A phenylalanine on a surface loop is the landmark of this site on GreA, a transcription elongation factor from the Terrabacteria group. The site also takes in a glutamate-rich helical face and several strands. All structures and effects described here come from computational prediction, and none has been confirmed by experiment.

The target: MKEKQQHLTLEGIKKFQDELEFLTQVKMEEIKEKLQEARAQGDLSENAEYDAAREEQAIVYERIQELQFILKNAVVIESDETSDIINIGSTVTYKNDESTEKETFKIVGSAEANPFDNKISNESPIAQALLGKRQGESVNVSTPKGIITVSIIEVQ

The starting antibody Fv: VH: QVQLQESGPGLVKPSETLSLTCTVSGGSMSSSYYRFGWIRQPPGKGLEWIGSINYRGSANYNPSLKSRVTISVDTSKNQFSLKMNSMTAADTAVYYCARAVSWYSSLGPFFSSGNRQYWGQGTLVTVSS VL: QSALTQPPSVSGAPGQRVAISCTGSSANIGAGYAVHWYQQLPRTAPKLLIYGNSNRRSGVPDRFSGSQSGTSASLVITGLQPEDEADYFCQSLDLSLKAVVFGTGTKVTVL

In silico complex, binder last:
């Protein structure tokens, strides 16, 4: 099985380390208490509370294993505050040359991508077209509908 | 085993408010990884996400519906609810509730790691005078 | 104006291979958001088949497989069976809409 590198910012690594610590130090202890309380009820009700706690335990174990994998395979990407070149961790504002609408997002590793946080994967077609470019450049992005041209307005 | 069941009226008059409740049985709602969602499907058509909520009350809504939708949660009753104002005939649909696990940012606020997604059987809501 | 577009229908004889496309954009699949696939039998709730682009849900036959490339995704059913006749939906997230988006749906007919 091939282990895939996980490109993370320092911020991303700390977030995942904090989550892993919380899950192992706090959440698993809470689940152990739920399991003990459910067992104290005996077999009177098919142990619905026990089954629920076991499901939560499984969910948390799966997340712990995944966080450990991500952190074990992490490749740190540090922000260069003086660089105007787009890299993983950059916040980019761009627009389609045929539109006045601007879009802003942060380029992150796939494990951090989230539209509700305006984060896109570095492996995405638009991120790959933008990586290595500078503020003020225009780039072409392949889409299923054809090639579009976007202008880089700001890089942070 | 976790089960979800929608309850509420099957008929709503135009301009009135729809109120639906989803009861979660066979499990707890109290995990930061659970998202509780409402999805609807007009007869013979596709699925539309309405919104989702966690057990602490933090909600996300479909922007096309946000102005008239409220989702709420009551963990003491193992329930979460949908209110949708100003109903029209276009809102006639089967309404589903669901619970999913969402811990990856690329998976979003309404997903599961496979075996942990559960849907109710759905309830038809007809908007007619 | 659906964010994810699917063919309205595909068909095949038992034992054949069918493929269902899910065409997105740079705002959804092309932004690196995973694609999930659902099967919906008549008068039932959708059932998750594939999550995270290519992972089968437990209990789903291995004749179902998912893949993603660029701004599009695909669900493939090999060895088509009569019980596979259903509606199939893809689902992802969309950056521009800040929403969960479903595909337009594909009816699979087994001949």
């Amino acid at each position: 099985m091939k282990e895939k590198q996980q490109h993370l910012t320092l911020e991303g690594i700390k977030k995942f380390q904090d989550e892993l610590e919380f899950l192992t130090q706090v959440k698993m202890e809470e689940i152990k208490e739920k399991l003990q309380e459910a067992r104290a009820q005996g077999d009177l009700s098919e142990n619905a509370e026990y089954d629920a706690a076991r499901e939560e335990q499984a969910i948390v174990y799966e997340r712990i294993q995944e966080l450990q994998f991500i952190l074990k395979n992490a490749v740190v990407i540090e922000s260069d505050e003086t660089s105007d070149i787009i890299n993983i961790g950059s916040t980019v504002t761009y627009k389609n040359d045929e539109s006045t609408e601007k879009e802003t997002f942060k380029i992150v590793g796939s494990a951090e991508a989230n539209p509700f946080d305006n984060k896109i994967s570095n492996e995405s077609p638009i991120a790959q077209a933008l990586l290595g470019k500078r503020q003020g450049e225009s780039v072409n992005v392949s889409t299923p509908k054809g090639i579009i041209t976007v202008s880089i307005i700001e890089v942070q | 085993q976790v089960q979800l069941q929608e309850s509420g009226p099957g008929l709503v008059k135009p301009s009135e408010t729809l109120s639906l409740t989803c009861t979660v049985s066979g499990g707890s709602m109290s995990s930061s990884y659970y998202r509780f969602g409402w999805i609807r499907q007009p007869p013979g058509k596709g699925l539309e996400w309405i919104g989702s909520i966690n057990y602490r009350g933090s909600a996300n809504y479909n922007p096309s519906l946000k102005s008239r939708v409220t989702i709420s949660v009551d963990t003491s009753k193992n329930q979460f609810s949908l209110k949708m104002n100003s109903m029209t005939a276009a809102d006639t649909a089967v309404y589903y509730c669901a619970r999913a696990v969402s811990w990856y940012s690329s998976l979003g606020p309404f997903f599961s790691s496979g075996n942990r997604q559960y849907w109710g059987q759905g309830t038809l809501v007809t908007v007619s005078s | 104006q659906s964010a994810l577009t699917q063919p309205p229908s595909v068909s095949g004889a038992p034992g054949q291979r069918v493929a269902i496309s899910c065409t997105g954009s740079s705002a959804n699949i092309g932004a690196g958001y995973a694609v999930h696939w659902y099967q919906q039998l008549p008068r039932t709730a959708p059932k998750l088949l594939i999550y995270g682009n290519s992972n089968r849900r437990s209990g789903v036959p291995d004749r179902f497989s998912g893949s993603q490339s660029g701004t599009s995704a695909s669900l493939v059913i090999t060895g088509l069976q009569p019980e596979d006749e259903a509606d199939y939906f893809c689902q992802s997230l969309d950056l521009s809409l800040k929403a969960v988006v479903f595909g337009t749906g594909t009816k699979v007919t087994v001949l």

Numbering is sequential along each chain. Antibody residues are marked heavy or light, and unmarked ones are GreA's. Initially, CDR-H1 and CDR-H3 cover the helical face around I59, while CDR-L1 and CDR-L3 hold the loop bearing P115 and F116.

The first candidate, heavy W103Y in CDR-H3, leaves predicted affinity about level. Tyrosine keeps the packing against I59 and R63, and trades the E62 contact for a backbone hydrogen bond to R63. Either ring seems to serve, and tryptophan stays.

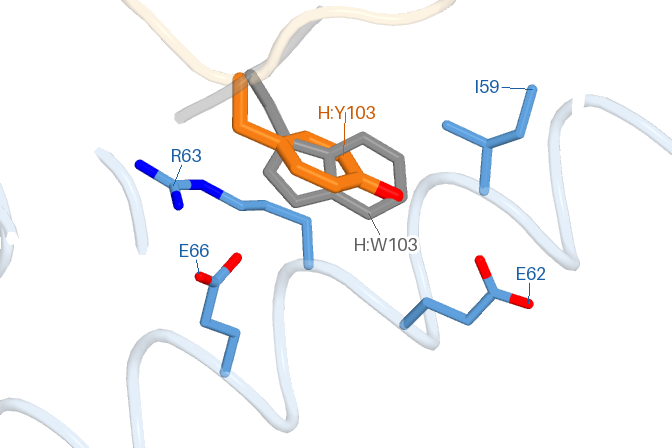
Heavy W103Y, with the old side chain gray, the new one orange, and target residues I59, E62, R63 and E66 blue. These views use one predicted model apiece and draw its polar contacts as dashes; the text counts only contacts that most of the models share.

Heavy S28M/light Y33L, in CDR-H1 and CDR-L1, brings a large predicted loss. Methionine reaches E56, but leucine gives up the tyrosine's packing against A113, N114 and P115 and its hydrogen bond to the K119 backbone. The antibody shifts, and light A31 leaves I120 and S121. This pair alone cannot apportion the blame.

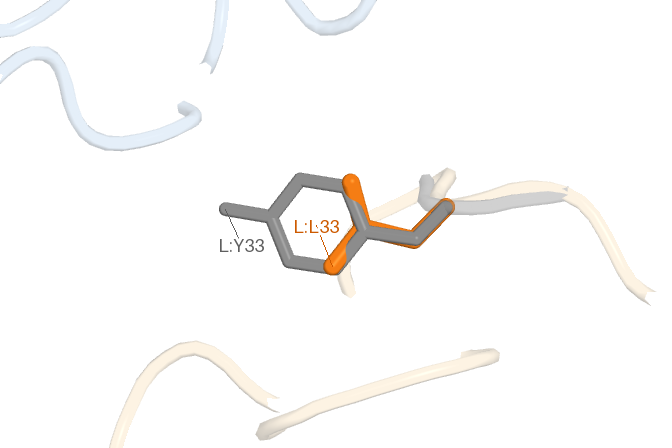
Light Y33L, with the old binder laid onto the new pose.

Heavy S30G in CDR-H1 is predicted to be harmless but is not adopted. Serine only grazes K27, K34 and E56, so glycine has little to lose.

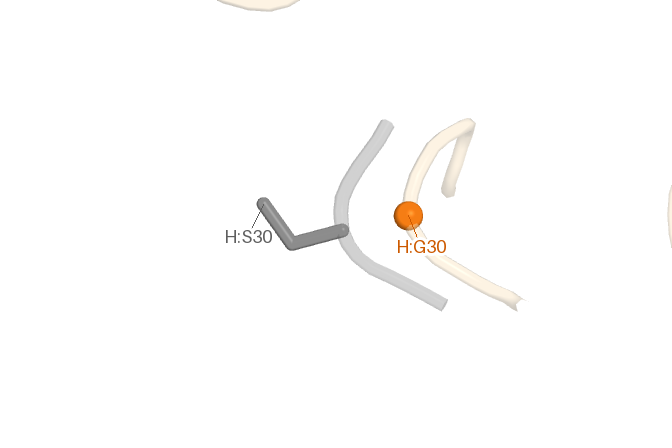
The site of heavy S30G.

With light S26Y in CDR-L1, predicted affinity rises. Serine merely brushes I126, whereas tyrosine lies against Y94 and I148 and hydrogen-bonds to N96, apparently bridging a gap to the strands. This becomes the incumbent.

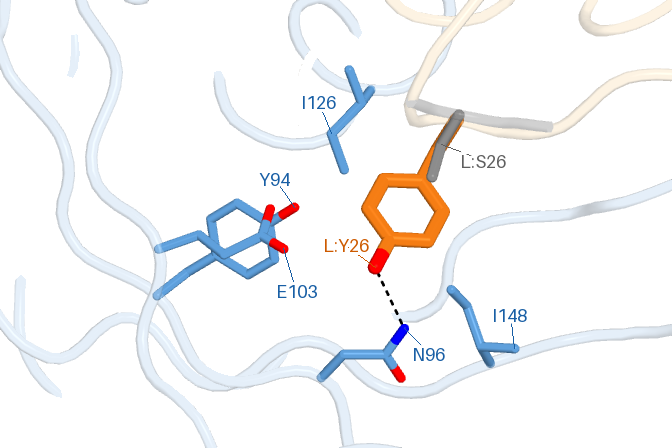
Light S26Y with Y94, N96, E103, I126 and I148.

Light Y26N makes little predicted difference. The ring's contacts go, but asparagine hydrogen-bonds to the S142 backbone, which may compensate. The incumbent keeps tyrosine.

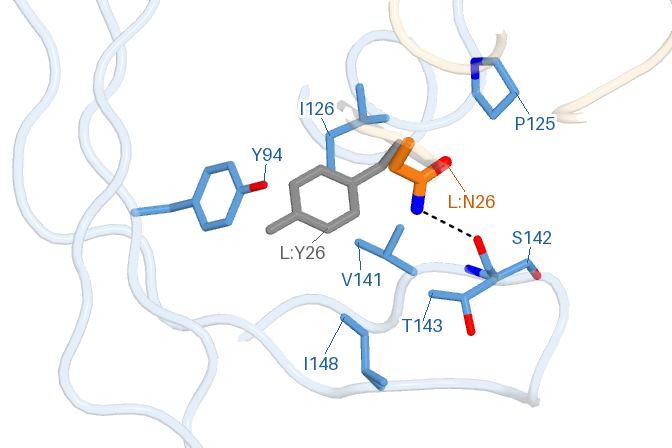
Light Y26N with Y94, I126, S142, T143 and I148.

Heavy N60A/light Y33F is expected to be a weaker binder. In CDR-H2, alanine largely loses the asparagine's contact with F116. Phenylalanine still covers A113, N114 and P115 but lacks the hydroxyl that bonds to the K119 backbone. Either loss could be responsible.

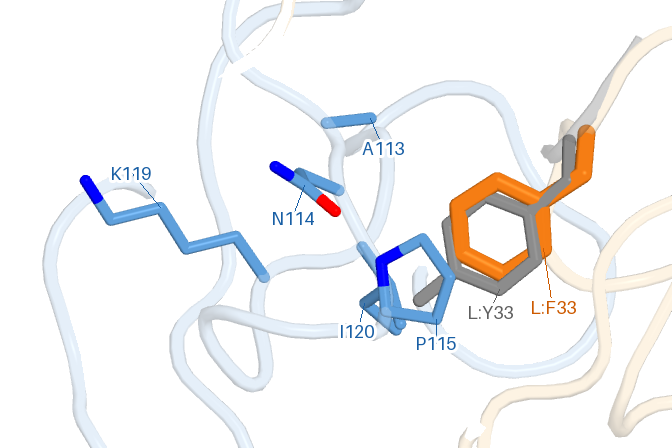
Light Y33F with A113, N114, P115, K119 and I120.

Predicted affinity falls with light G30S in CDR-L1. Both residues only skim S124 and P125, and heavy P109 loses its contact with F116. The local contacts offer no clear explanation, though the loop may need glycine's backbone freedom.

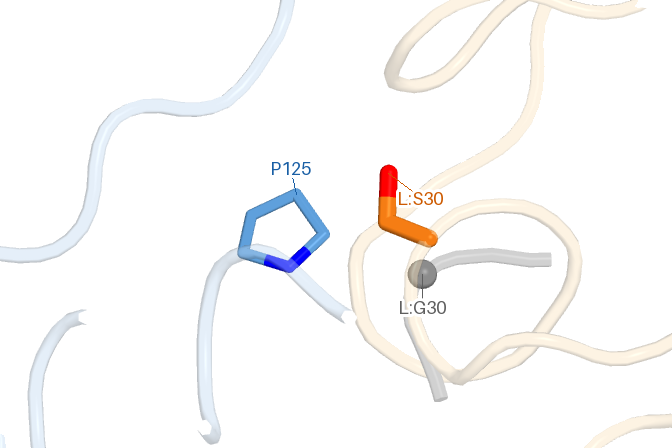
Light G30S beside P125.

Light Y33L on its own is predicted to be very harmful. No reliable pose emerges, so this change is damaging even without heavy S28M. Branched leucine probably cannot replace a flat ring lying along the target loop, and it has no hydroxyl for K119.

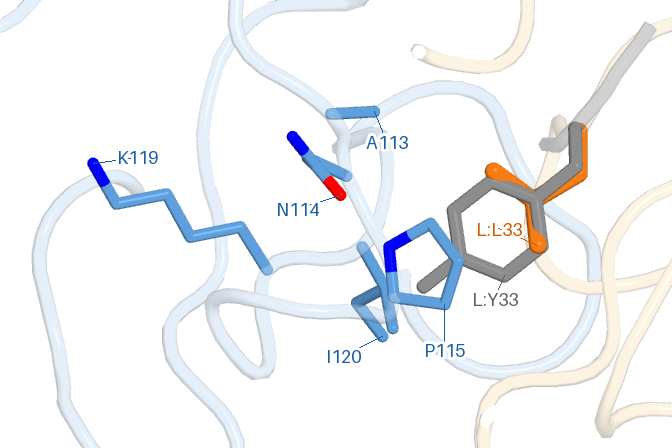
Light Y33L laid onto the earlier pose, with A113, N114, P115, K119 and I120.

Heavy S31R/light A99W gives a predicted gain and becomes the incumbent. In CDR-H1, arginine turns a glancing contact with E56 into a salt bridge, although it sits near the like charges of K27 and K34. In CDR-L3, tryptophan rests against F116, which alanine hardly reaches. Heavy Y33 also exchanges L23 for E56, I59 and V60. Since the changes arrive together, neither can claim the credit here.

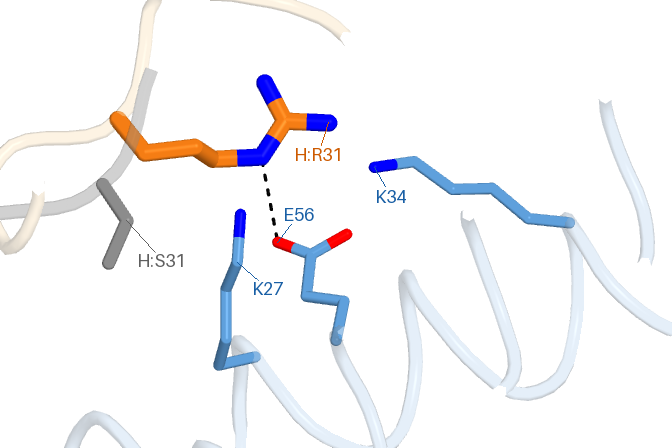
Heavy S31R with K27, K34 and E56.

For heavy R116F/light Y26S, predicted affinity falls steeply. The changes remove a CDR-H3 arginine that lies on I59 and pairs with E62, along with a tyrosine now nestled among I126, T143 and I148. The resulting pose is too uncertain to read new contacts from.

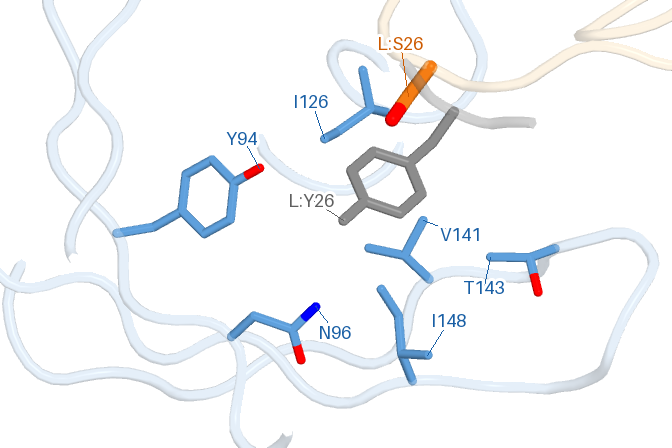
Light Y26S laid onto the earlier pose, with Y94, I126, T143 and I148.

Heavy R31G is predicted to be neutral, and arginine stays. The E56 salt bridge disappears, but so does the close approach to K27 and K34, and the two effects may cancel. By inference, light W99 is the likelier source of the earlier gain.

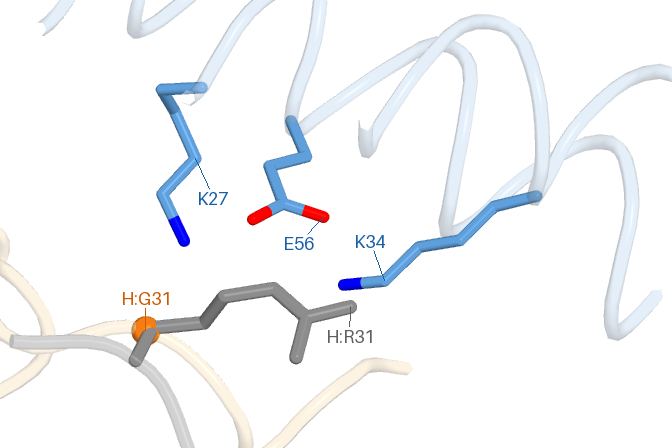
Heavy R31G with K27, K34 and E56.

Light Y26S alone is a predicted loss. Serine makes no lasting contact where tyrosine meets I126, T143 and I148. Given that asparagine is tolerated earlier, the problem looks like short reach more than the absence of a ring.

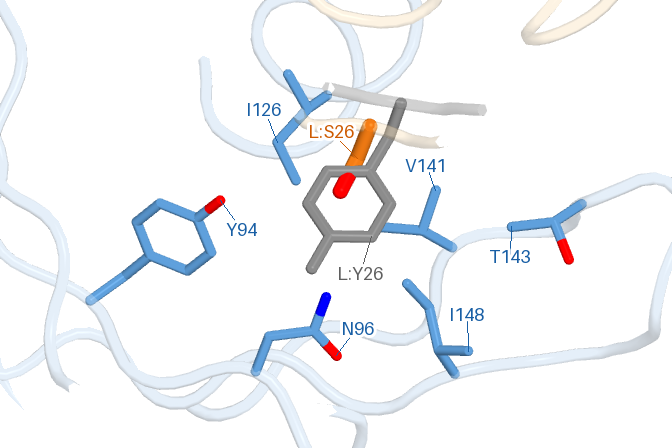
Light Y26S with Y94, I126, V141, T143 and I148.

Heavy R116Q is predicted to be harmful. Glutamine still lies against I59 and adds E55, but cannot form the salt bridge to E62. That suggests the charge matters on this acidic helix.

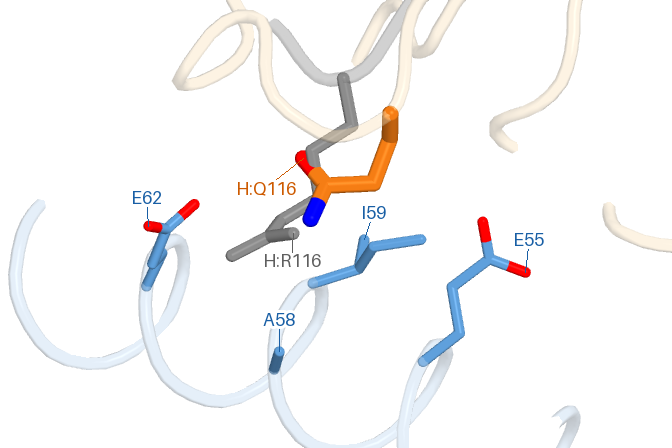
Heavy R116Q with E55, A58, I59 and E62.

Light S96L in CDR-L3 is expected to make a stronger binder and is carried forward. Serine hydrogen-bonds to E103 in the starting design but has no stable partner by this stage. Leucine settles against E103, plausibly along its aliphatic stem, and neighbouring light L95 regains N118.

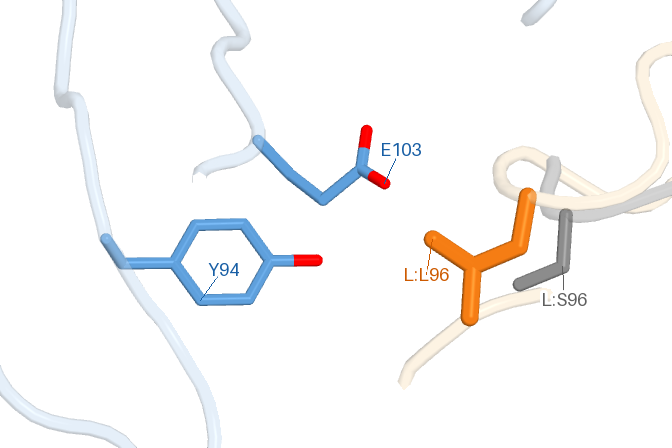
Light S96L with Y94 and E103.

Predicted affinity holds steady with heavy S105L in CDR-H3. Leucine meets F16, E112 and N114, where the incumbent's serine is idle, and heavy Y104 gains K15 and R63. However, heavy L107 comes off F116, perhaps offsetting those additions. Serine stays.

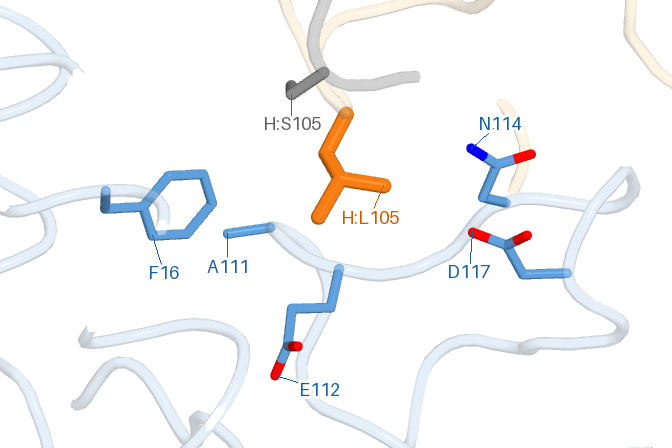
Heavy S105L with F16, E112 and N114, the old binder laid onto the new pose.

Light Y26S, tried now with light L96 in place, produces a large predicted loss. In this incumbent, tyrosine sits among Y94, I126, V141 and T143, hydrogen-bonds to Y94 and pairs its backbone with that of S142. Serine keeps only a faint touch on T143, while light G30 loses its backbone bond to I126 and framework residue light T71 leaves S142. The reversion probably costs more because more of the surrounding interface now depends on the tyrosine.

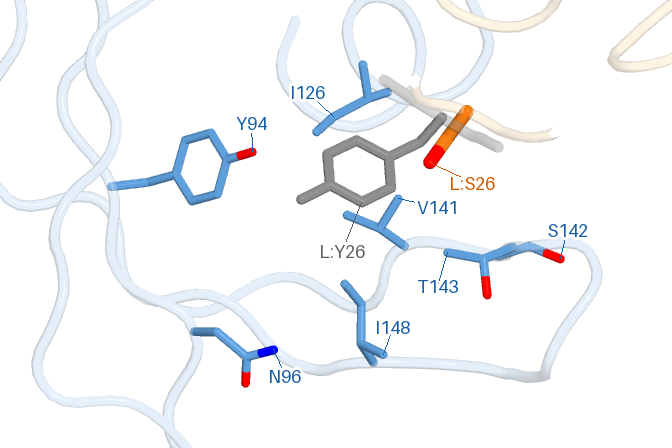
Light Y26S with Y94, I126, V141, S142 and T143.

Heavy R116Y is expected to be a much weaker binder. Tyrosine holds neither I59 nor E62, and the antibody moves, parting heavy Y33 from E56, heavy L107 from F116 and light S25 from T143. A rigid, neutral ring seems a poorer substitute for arginine than flexible glutamine, which at least retains I59.

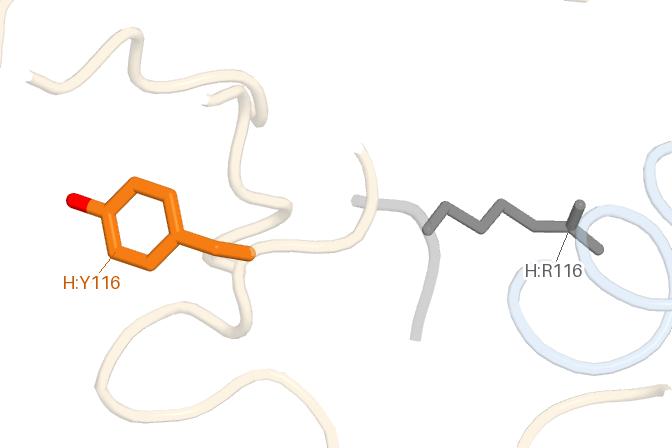
Heavy R116Y, with the old binder laid onto the new pose.

The best design overall is heavy S31R/light S26Y/light S96L/light A99W, a large predicted gain over the start, with a confidently modelled interface.

Its sequence: VH: QVQLQESGPGLVKPSETLSLTCTVSGGSMSRSYYRFGWIRQPPGKGLEWIGSINYRGSANYNPSLKSRVTISVDTSKNQFSLKMNSMTAADTAVYYCARAVSWYSSLGPFFSSGNRQYWGQGTLVTVSS VL: QSALTQPPSVSGAPGQRVAISCTGSYANIGAGYAVHWYQQLPRTAPKLLIYGNSNRRSGVPDRFSGSQSGTSASLVITGLQPEDEADYFCQSLDLLLKWVVFGTGTKVTVL

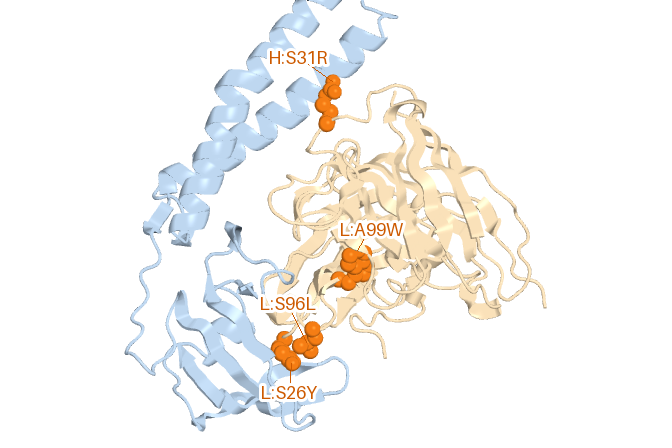
The whole final complex, with GreA pale blue, the antibody pale orange and the changed side chains as orange spheres.

On the helical face, the predictions favor a long, positive side chain at heavy 116, lying across I59 and pairing with E62. Aromatics surround it, and heavy 103 accepts tryptophan or tyrosine. On the target loop they favor tyrosine at light 33, with its ring against A113 to P115 and its hydroxyl at the K119 backbone, and probably tryptophan at light 99 against F116. At the strands they favor leucine at light 96 beside E103, and a side chain at light 26 long enough to reach the target: tyrosine, or asparagine in the one background tested.

The changes to avoid are leucine at light 33, serine at light 26 or light 30, and neutral replacements at heavy 116, especially aromatic ones. Heavy 30, 31 and 105 look permissive, and added contacts there do not necessarily raise predicted affinity.